# Nanobody substitutions at the surface of a DUF309 protein

The target was a DUF309 domain-containing protein from Bacillales.

Target sequence: MKSSYHPLYVEFFKCYHREEYWEAHEVLEELWQTQRENDFYHGLIQIAAIMHQLKRGKVRGARKLADSAFRYLTPFAPSKDGVAVDEVLAWLKKCLELLPEGIEKMDPGKVEQLGIGTCRLPAL

Starting nanobody, numbered sequentially along the chain: EVQLLESGGGEVQPGGSLRLSCAASGFTFSSYYMSWYRQAPGKQREWVSTIDRDGLTFYAESVKGRFTISRDNAKNTLYLQMSSLRAEDTAVYYCAKLGIRRGRRKRYKISWGQGTLVTVKP

Here is the predicted structure of the unmutated complex.
Amino acid sequence: MKSSYHPLYVEFFKCYHREEYWEAHEVLEELWQTQRENDFYHGLIQIAAIMHQLKRGKVRGARKLADSAFRYLTPFAPSKDGVAVDEVLAWLKKCLELLPEGIEKMDPGKVEQLGIGTCRLPAL
Amino acid sequence: EVQLLESGGGEVQPGGSLRLSCAASGFTFSSYYMSWYRQAPGKQREWVSTIDRDGLTFYAESVKGRFTISRDNAKNTLYLQMSSLRAEDTAVYYCAKLGIRRGRRKRYKISWGQGTLVTVKP
């Protein structure tokens, strides 16, 4: 059976599930460059970027990305191309609620203790 | 210098067929994923089909079952066989070389052809 999804879209989720968030970001950015007006791809790129920042304790960057990703993904609720967008939006609100303001970086272990968790994305 | 030159566009009646070609040079053709995209007037560029290095094919839902992508690595040529053409297939079709990365390998720039116009007339 031939897939109806772009192979770089599929590869994004594979990298994401291997917790290779920087690579996931780069893969989907390459796809997005073929369709730069695609806000859905742009928002998903930012999800991988948020996970990358959280693992590095970069809470200011993660907050800014969460605000931006929420804006890009909102038009695609409740779902698009296998992604439960309303669940992603709920996770982004959780980021904005729990990530502290006024600091750039905190210990990654303390970020994990905030209970934000991993944004759930499909296994395509 | 990477060069991609599309040909084979033209006017066709609904239900008709066309075959597009893309002559590639300036890179190791067999090492890259190759794609077709299209852009209708006033619309965003749309993915049509991709073929990987091993010949595995992928299609957008709107063209699945009507279009067939293929490659001839000996001739450095990418093809798109279009059949059962519809008015909504009218667009400029672009050949693209993708730069898929694995790990931290060097990033390759996406390269585009100049496009070939396909017009499906009433």
């Amino acid at each position: 059976m031939k897939s109806s999804y772009h192979p770089l879209y599929v590869e994004f989720f594979k990298c994401y599930h291997r917790e290779e968030y920087w690579e996931a970001h780069e893969v989907l950015e390459e796809l997005w460059q073929t369709q730069r007006e695609n806000d859905f791809y742009h928002g998903l790129i930012q999800i991988a970027a948020i996970m990358h920042q959280l693992k590095r304790g970069k809470v200011r960057g993660a907050r800014k990305l969460a605000d931006s990703a929420f804006r890009y993904l909102t038009p695609f609720a409740p779902s698009k191309d296998g992604v439960a967008v309303d669940e992603v939006l709920a996770w982004l609100k959780k980021c904005l609620e729990l990530l502290p303001e006024g600091i750039e970086k905190m210990d990654p272990g303390k970020v994990e203790q905030l209970g934000i968790g991993t944004c759930r994305l499909p296994a395509l | 210098e990477v060069q991609l030159l599309e040909s084979g566009g033209g006017e066709v009646q609904p239900g008709g067929s066309l075959r597009l070609s893309c002559a590639a040079s300036g890179f190791t053709f067999s090492s890259y994923y190759m794609s077709w995209y299209r852009q209708a007037p006033g619309k965003q560029r749309e993915w049509v089909s991709t073929i990987d290095r091993d010949g595995l094919t992928f299609y957008a839902e709107s063209v699945k079952g009507r279009f067939t992508i293929s490659r001839d690595n000996a001739k450095n040529t990418l093809y798109l066989q279009m059949s059962s053409l519809r008015a909504e297939d009218t667009a400029v079709y672009y050949c693209a070389k993708l730069g898929i990365r694995r790990g931290r390998r060097k990033r390759y720039k996406i390269s585009w052809g100049q496009g070939t116009l396909v017009t499906v007339k009433p």

All structures and outcomes here came from computed predictions of the interface, not from binding measurements.

## CDR2 and CDR3 against the target's N-terminus and helices

Round 1 introduced Y59F/L98R/I100L into the starting nanobody, the first baseline. Y59 in CDR2 had grazed target S4, while in CDR3, L98 had lightly touched target H6 and E30 and I100 had rested against target L8. The variant underperformed in silico by a wide margin and was dropped. It could not be placed reliably on the target. A long, charged arginine may have fitted poorly at position 98, but no single substitution could be blamed.

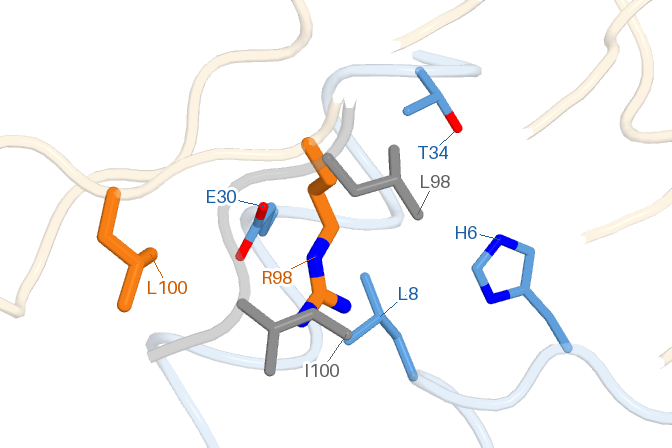
L98R/I100L laid onto the earlier design's pose near target H6, L8, E30 and T34, with old side chains in gray, new ones in orange and target residues in blue. The close-ups each come from a single predicted structure, whose polar contacts are dashed; the discussion ignores those that don't recur across predictions.

Round 2 made Y59T alone, replacing the tyrosine that skimmed target S4. This design outperformed the baseline in silico and took its place. T59 formed a backbone-to-backbone hydrogen bond with target S3, and binder I110 shifted its packing from target E30 to T34. Because the new bond used only main-chain atoms, the smaller side chain probably helped indirectly, by letting the two backbones approach.

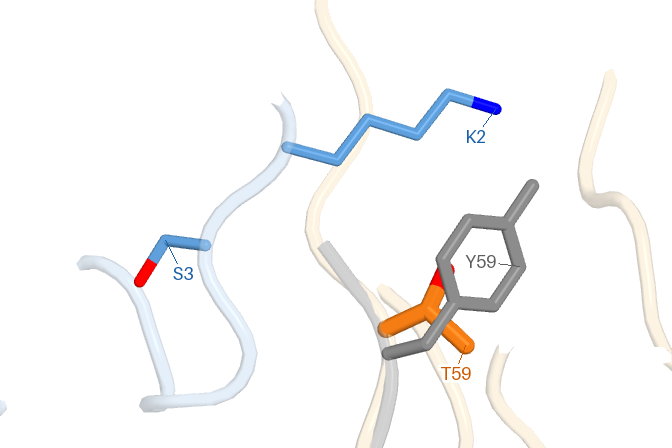
Y59T beside target K2 and S3.

In round 3, F58W enlarged the neighbouring CDR2 ring, which lay against target P7. It underperformed in silico, so F58 stayed. Tryptophan still met the proline and binder I110 regained target E30, but framework W47 lost its own contact with target P7. Aromatic faces generally suit proline rings, yet the larger indole may have crowded a surface shared with other binder residues.

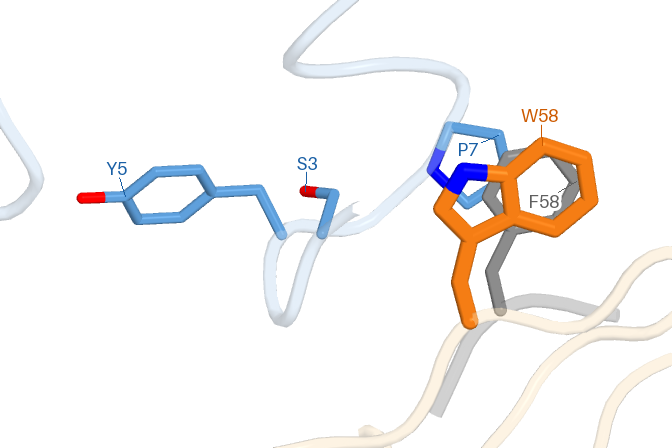
F58W with target S3, Y5 and P7.

## CDR3 and the acidic helix

Round 4 applied R102P/R104K/R105Y to three CDR3 arginines, none of which had a persistent partner on the target. The result was about level with the baseline in silico and was not kept. Y105 leaned on target E26, P102 brushed target E11, and K104 stayed free. Meanwhile, binder W47, E61 and I110 lost their packing against target P7, S4 and T34, respectively. The gains and losses may have cancelled.

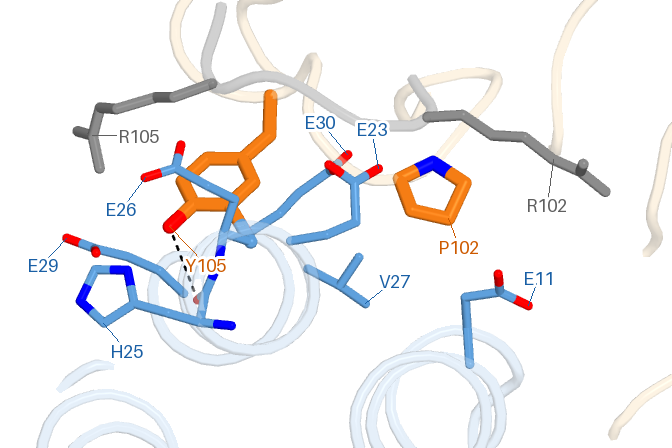
R102P/R105Y, with the old binder laid onto the new pose, near target residues including E11, E23, E26 and E30.

Round 5 combined S31D/I100T/R104E. S31 in CDR1 and R104 had no lasting target contacts, and I100 only skirted target L8 and E30. The combination far outperformed the baseline in silico, and all three substitutions were carried forward. T100 hydrogen-bonded to target E30, and the unchanged binder R107 gained a salt bridge to the same glutamate. Binder I110 moved back from target T34 to E30, while binder W47 and E61 gave up packing with target P7 and S4.

A small polar residue plausibly suited the surroundings of a carboxylate better than isoleucine did. D31 and E104 made no steady contacts, but they could have acted through charge or loop shape, so the credit belonged to the set.

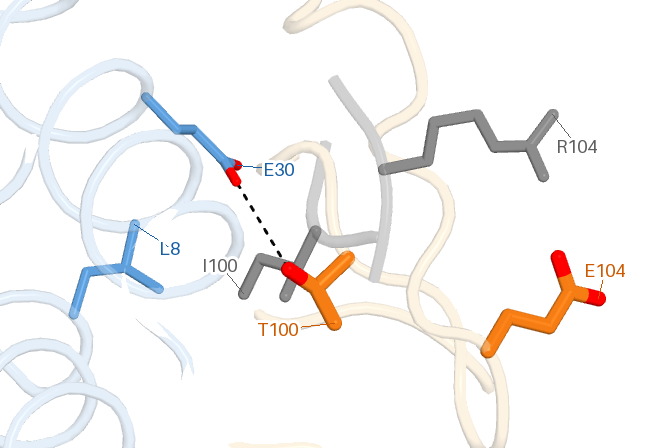
I100T/R104E with target L8 and E30.

Round 6 tested R107Y, exchanging the arginine that lay against target V27 and paired with target E30. The design underperformed heavily in silico and was discarded. Y107 found no stable partner. The likely cause was the missing salt bridge, since a neutral ring cannot complement a glutamate as a flexible, positively charged arginine can.

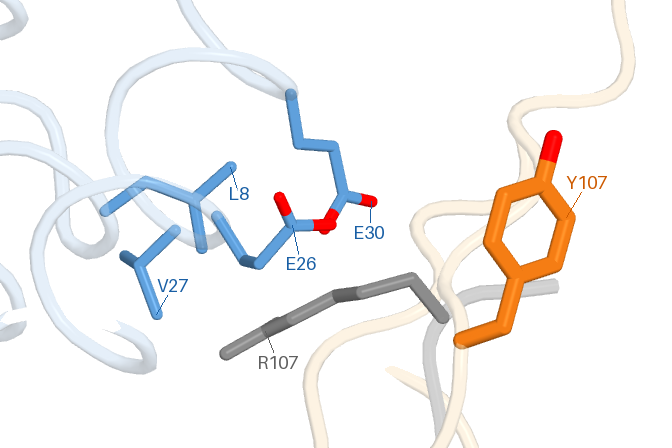
R107Y near target L8, E26, V27 and E30.

Round 7 brought in R105H/R107K/I110Y. In the baseline, R105 formed a salt bridge with target E20, R107 engaged target V27 and E30, and I110 sat against target E30. In silico, the variant underperformed by a large margin, leaving the baseline in place. H105 only grazed target E26, K107 paired with target E29 instead of E30, and Y110 covered target E30 and T34. Keeping a positive charge at 107 was therefore not enough in this combination, although the lost bridge at 105 or the bulk at 110 could also have been responsible.

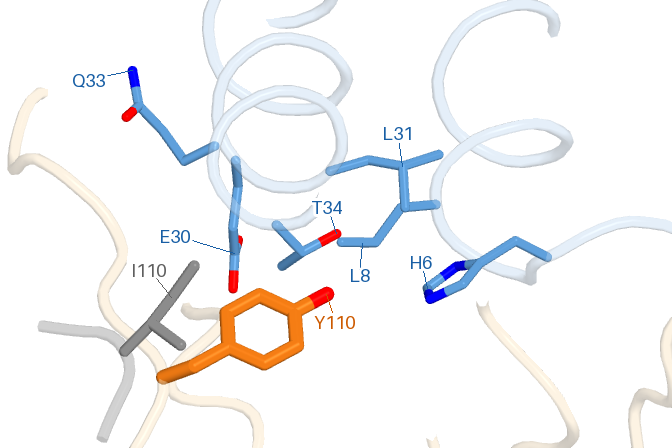
I110Y among target residues including E30, L31, Q33 and T34.

Round 8 made G99E/R105G/R107Y. The backbone of G99 had hydrogen-bonded to target E30, and the two arginines had bridged to target E20 and E30. This set greatly underperformed in silico and was set aside. None of the new residues held a target contact, and the hydrogen bonds from binder T100 to target E30 and from binder Y37 to target T34 disappeared. Binder W47, Y108 and I110 picked up interactions with target P7, V27 and E30, respectively, without making up the loss. Removing positive charges and adding a negative one probably worked against an acidic surface.

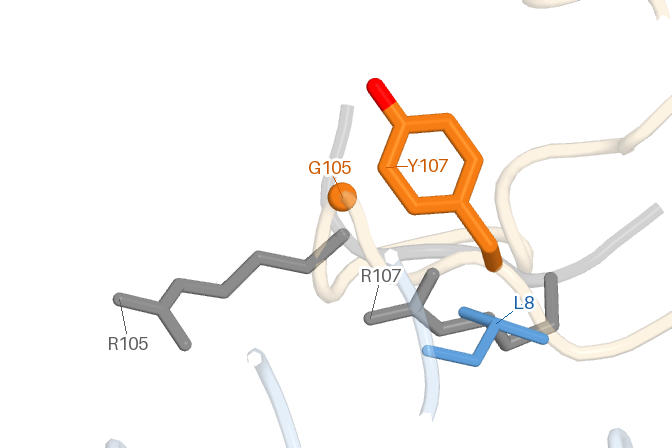
R105G/R107Y, with the old binder laid onto the new pose and target L8 drawn.

Round 9 changed only the glycine bonded to target E30, through G99I. It too underperformed severely in silico, and glycine was retained. I99 preserved the backbone bond and added packing against target E30, and binder R102 gained a salt bridge with target E23. However, binder T100 and R107 both lost their polar links to target E30. The added side chain appeared to disturb the loop around it, showing how a local gain in contact can cost more elsewhere.

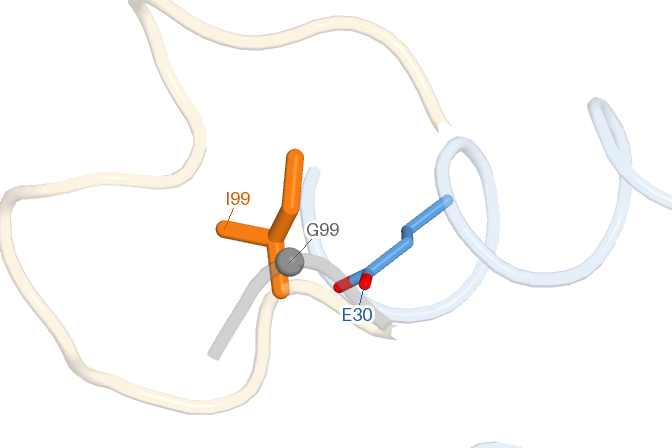
G99I beside target E30.

## CDR1 and CDR2 around target P7

Round 10 introduced S35M/T50L/F58I. S35 in CDR1 had been in marginal contact with target H6, while T50 and F58 in CDR2 both pressed against target P7. The variant strongly underperformed in silico and was abandoned. No dependable binding arrangement emerged, so there were no new contacts to interpret. Extra bulk at 35 and 50, or the loss of the ring at 58, might have spoiled the fit around the proline.

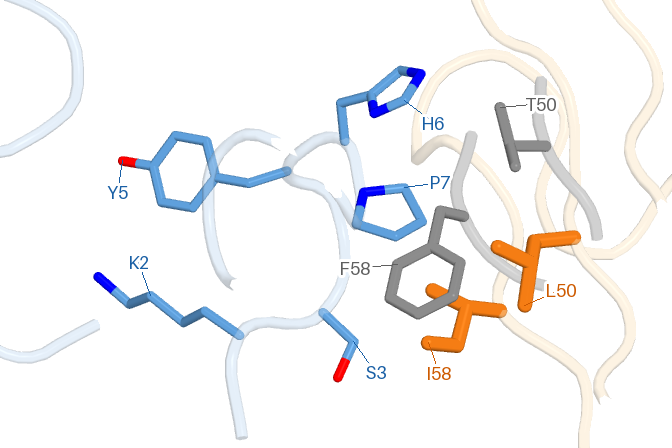
T50L/F58I with target K2, S3, Y5, H6 and P7.

## Loop contacts at target E30 and P7

In round 11, G99A/T100L/R107Y replaced the CDR3 residues that held target E30 through hydrogen bonds and a salt bridge, with R107 also touching target V27. The baseline far outperformed this variant in silico and was kept. L100 settled against target L8, A99 and Y107 had no steady partners, and binder Y37 lost its hydrogen bond to target T34. Hydrophobic contact seemed a poor exchange for the polar network, though R107Y had already been very costly alone.

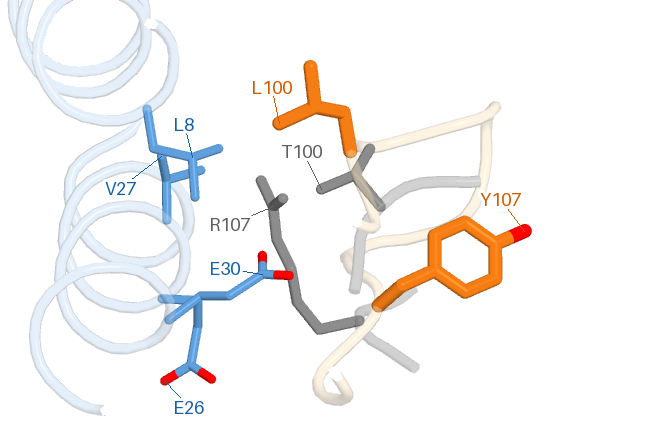
T100L/R107Y near target L8, E26, V27 and E30.

Round 12 used Y33F to remove the hydroxyl from a CDR1 ring that rested on target P7. Small as the change was, the design underperformed sharply in silico and was not adopted. F33 kept only a glancing contact with the proline, and binder R107 lost its salt bridge to target E30. The hydroxyl may have helped position the ring or the adjacent loop, but the contacts did not explain how.

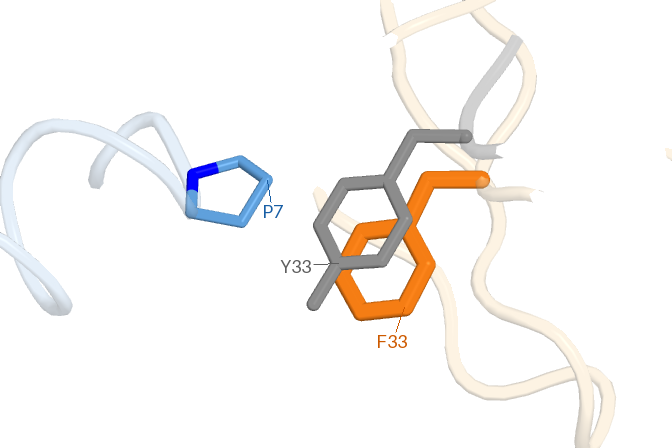
Y33F beside target P7.

Round 13 tried R53Y at a CDR2 position with no regular target contact. The variant outperformed the baseline in silico and became the new one. Y53 also made no steady contact, and no interactions were gained or lost elsewhere, so the contacts left this improvement unexplained.

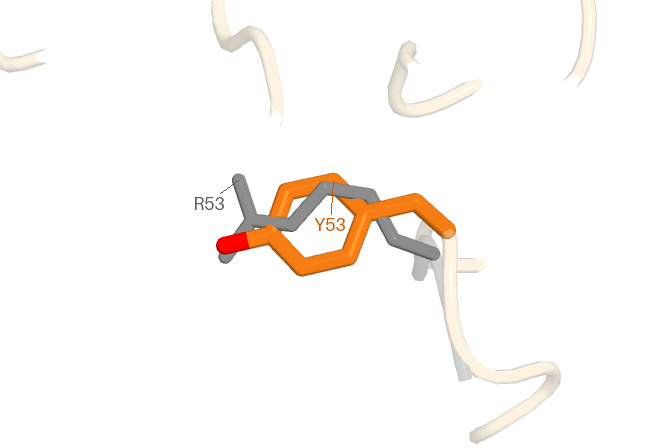
R53Y, with no target residue close enough to be drawn.

## Binder loops and the neighbouring framework

Round 14 made G99D at the glycine whose backbone bonded to target E30. In silico it underperformed by a wide margin, and G99 remained. Aspartate kept the backbone bond, but framework R45 lost its hydrogen bond to the backbone of target T34. Repulsion from the glutamate may have contributed. Since uncharged isoleucine had also fared badly, the broader inference was that this position needed glycine's small size or backbone freedom.

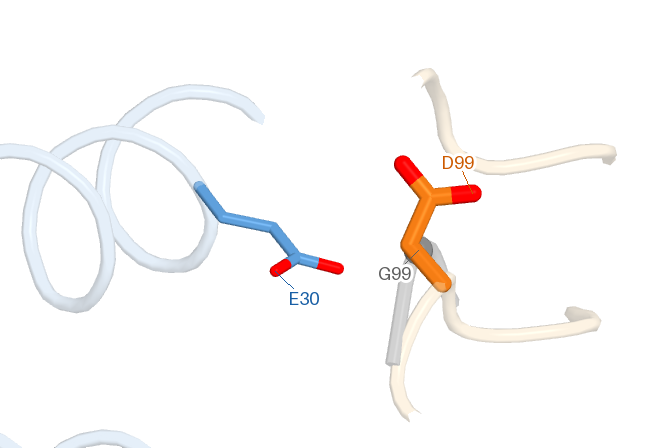
G99D next to target E30.

Round 15 substituted a short, neutral amide for the arginine paired with target E30, giving R107N. The design greatly underperformed in silico and was dropped. N107 had no lasting target contact, and framework Y37 and R45 lost their respective contacts with target Q35 and T34. New hydrogen bonds from binder E61 and K64 to target S4 did not compensate. Together with R107Y, this suggested that the position needed arginine's reach and charge.

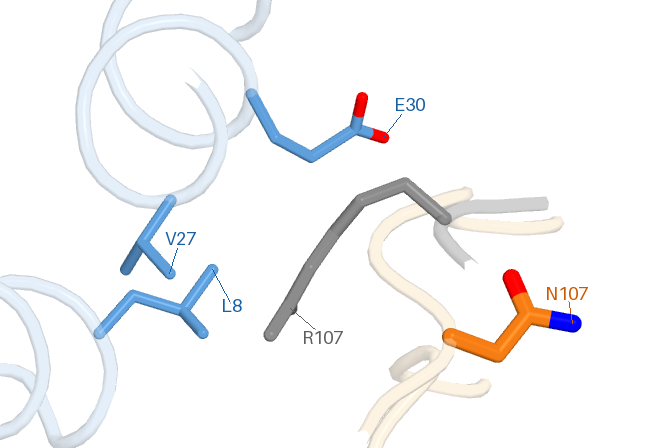
R107N with target L8, V27 and E30.

Round 16 examined L98F, enlarging a CDR3 residue that lightly touched target H6, L8, E30 and T34. The substitution underperformed in silico, so leucine stayed. F98 made fuller contact with all of these residues, and binder E61 and K64 again bonded to target S4. Yet binder T100 lost its backbone hydrogen bond to target E30, and the framework contacts from Y37 to target Q35 and from R45 to target T34 were lost as well. The ring may have acted as a wedge, filling space while displacing its neighbours.

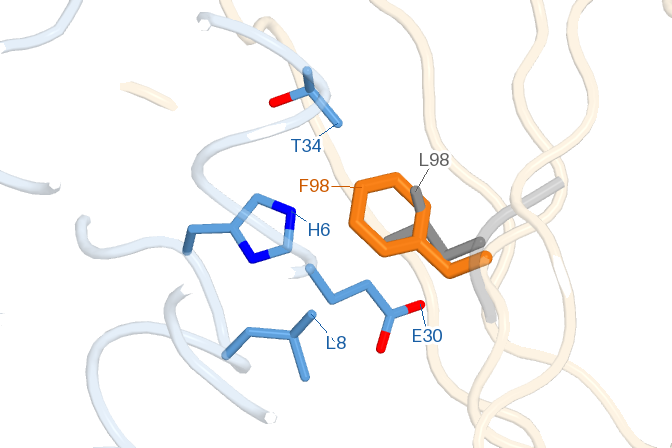
L98F among target H6, L8, E30 and T34.

Round 17 restored three starting residues with D31S/T59Y/T100I. D31 had no steady partner, whereas T59 and T100 made backbone hydrogen bonds to target S3 and E30, respectively. The variant underperformed heavily in silico and was not kept. S31 stayed free, Y59 merely brushed target S3 and S4, and I100 lay against target L8. Binder Q44 gained a hydrogen bond to target E37 and binder W47 met target P7, while binder Y37 lost target Q35. Losing the threonines' hydrogen bonds was the likely cost, consistent with rounds 2 and 5.

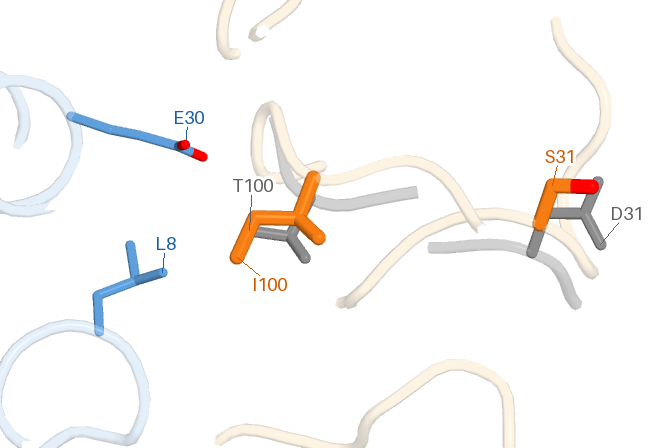
D31S/T100I with target L8 and E30.

## The interface as a whole

The best design was the baseline set in round 13. It carried S31D/R53Y/Y59T/I100T/R104E, far outperformed the starting nanobody in silico, and had a confidently predicted interface.

Final sequence: EVQLLESGGGEVQPGGSLRLSCAASGFTFSDYYMSWYRQAPGKQREWVSTIDYDGLTFTAESVKGRFTISRDNAKNTLYLQMSSLRAEDTAVYYCAKLGTRRGERKRYKISWGQGTLVTVKP

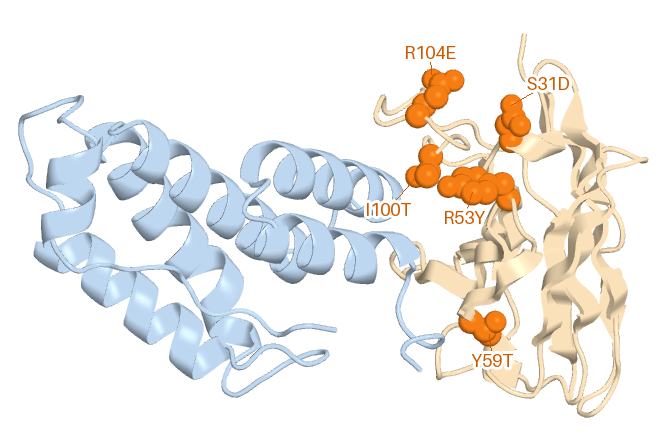
The whole final complex, with the target in pale blue, the binder in pale orange and side chains that differ from the start as orange spheres.

The predictions favored a CDR3 organized around target E30. That meant glycine at binder position 99 and a small polar threonine at 100, both hydrogen-bonding through the backbone, with arginine at 107 supplying a salt bridge. Binder R105 paired with target E20 and E23, and binder I110 lay against target E30 and Q33, although neither position was tested alone.

At the target's N-terminus, the favored binder surrounded target P7 with Y33, T50 and F58, and used a compact threonine at 59 to pair backbones with target S3. The framework, which was never varied, extended the interface. Its W47 and K64 met target residues S3 to H6, while its Y37, Q44, R45 and W112 reached target H6, T34, Q35 and E37. Tyrosine at binder position 53 was preferred for no visible reason, and binder D31 and E104 were supported only as part of a set.

The predictions disfavored giving binder position 99 a side chain, replacing R107, removing the hydroxyl of Y33, and enlarging the residues at 58 or 98. Added hydrophobic contact did not pay when it displaced the hydrogen bonds or salt bridge to target E30.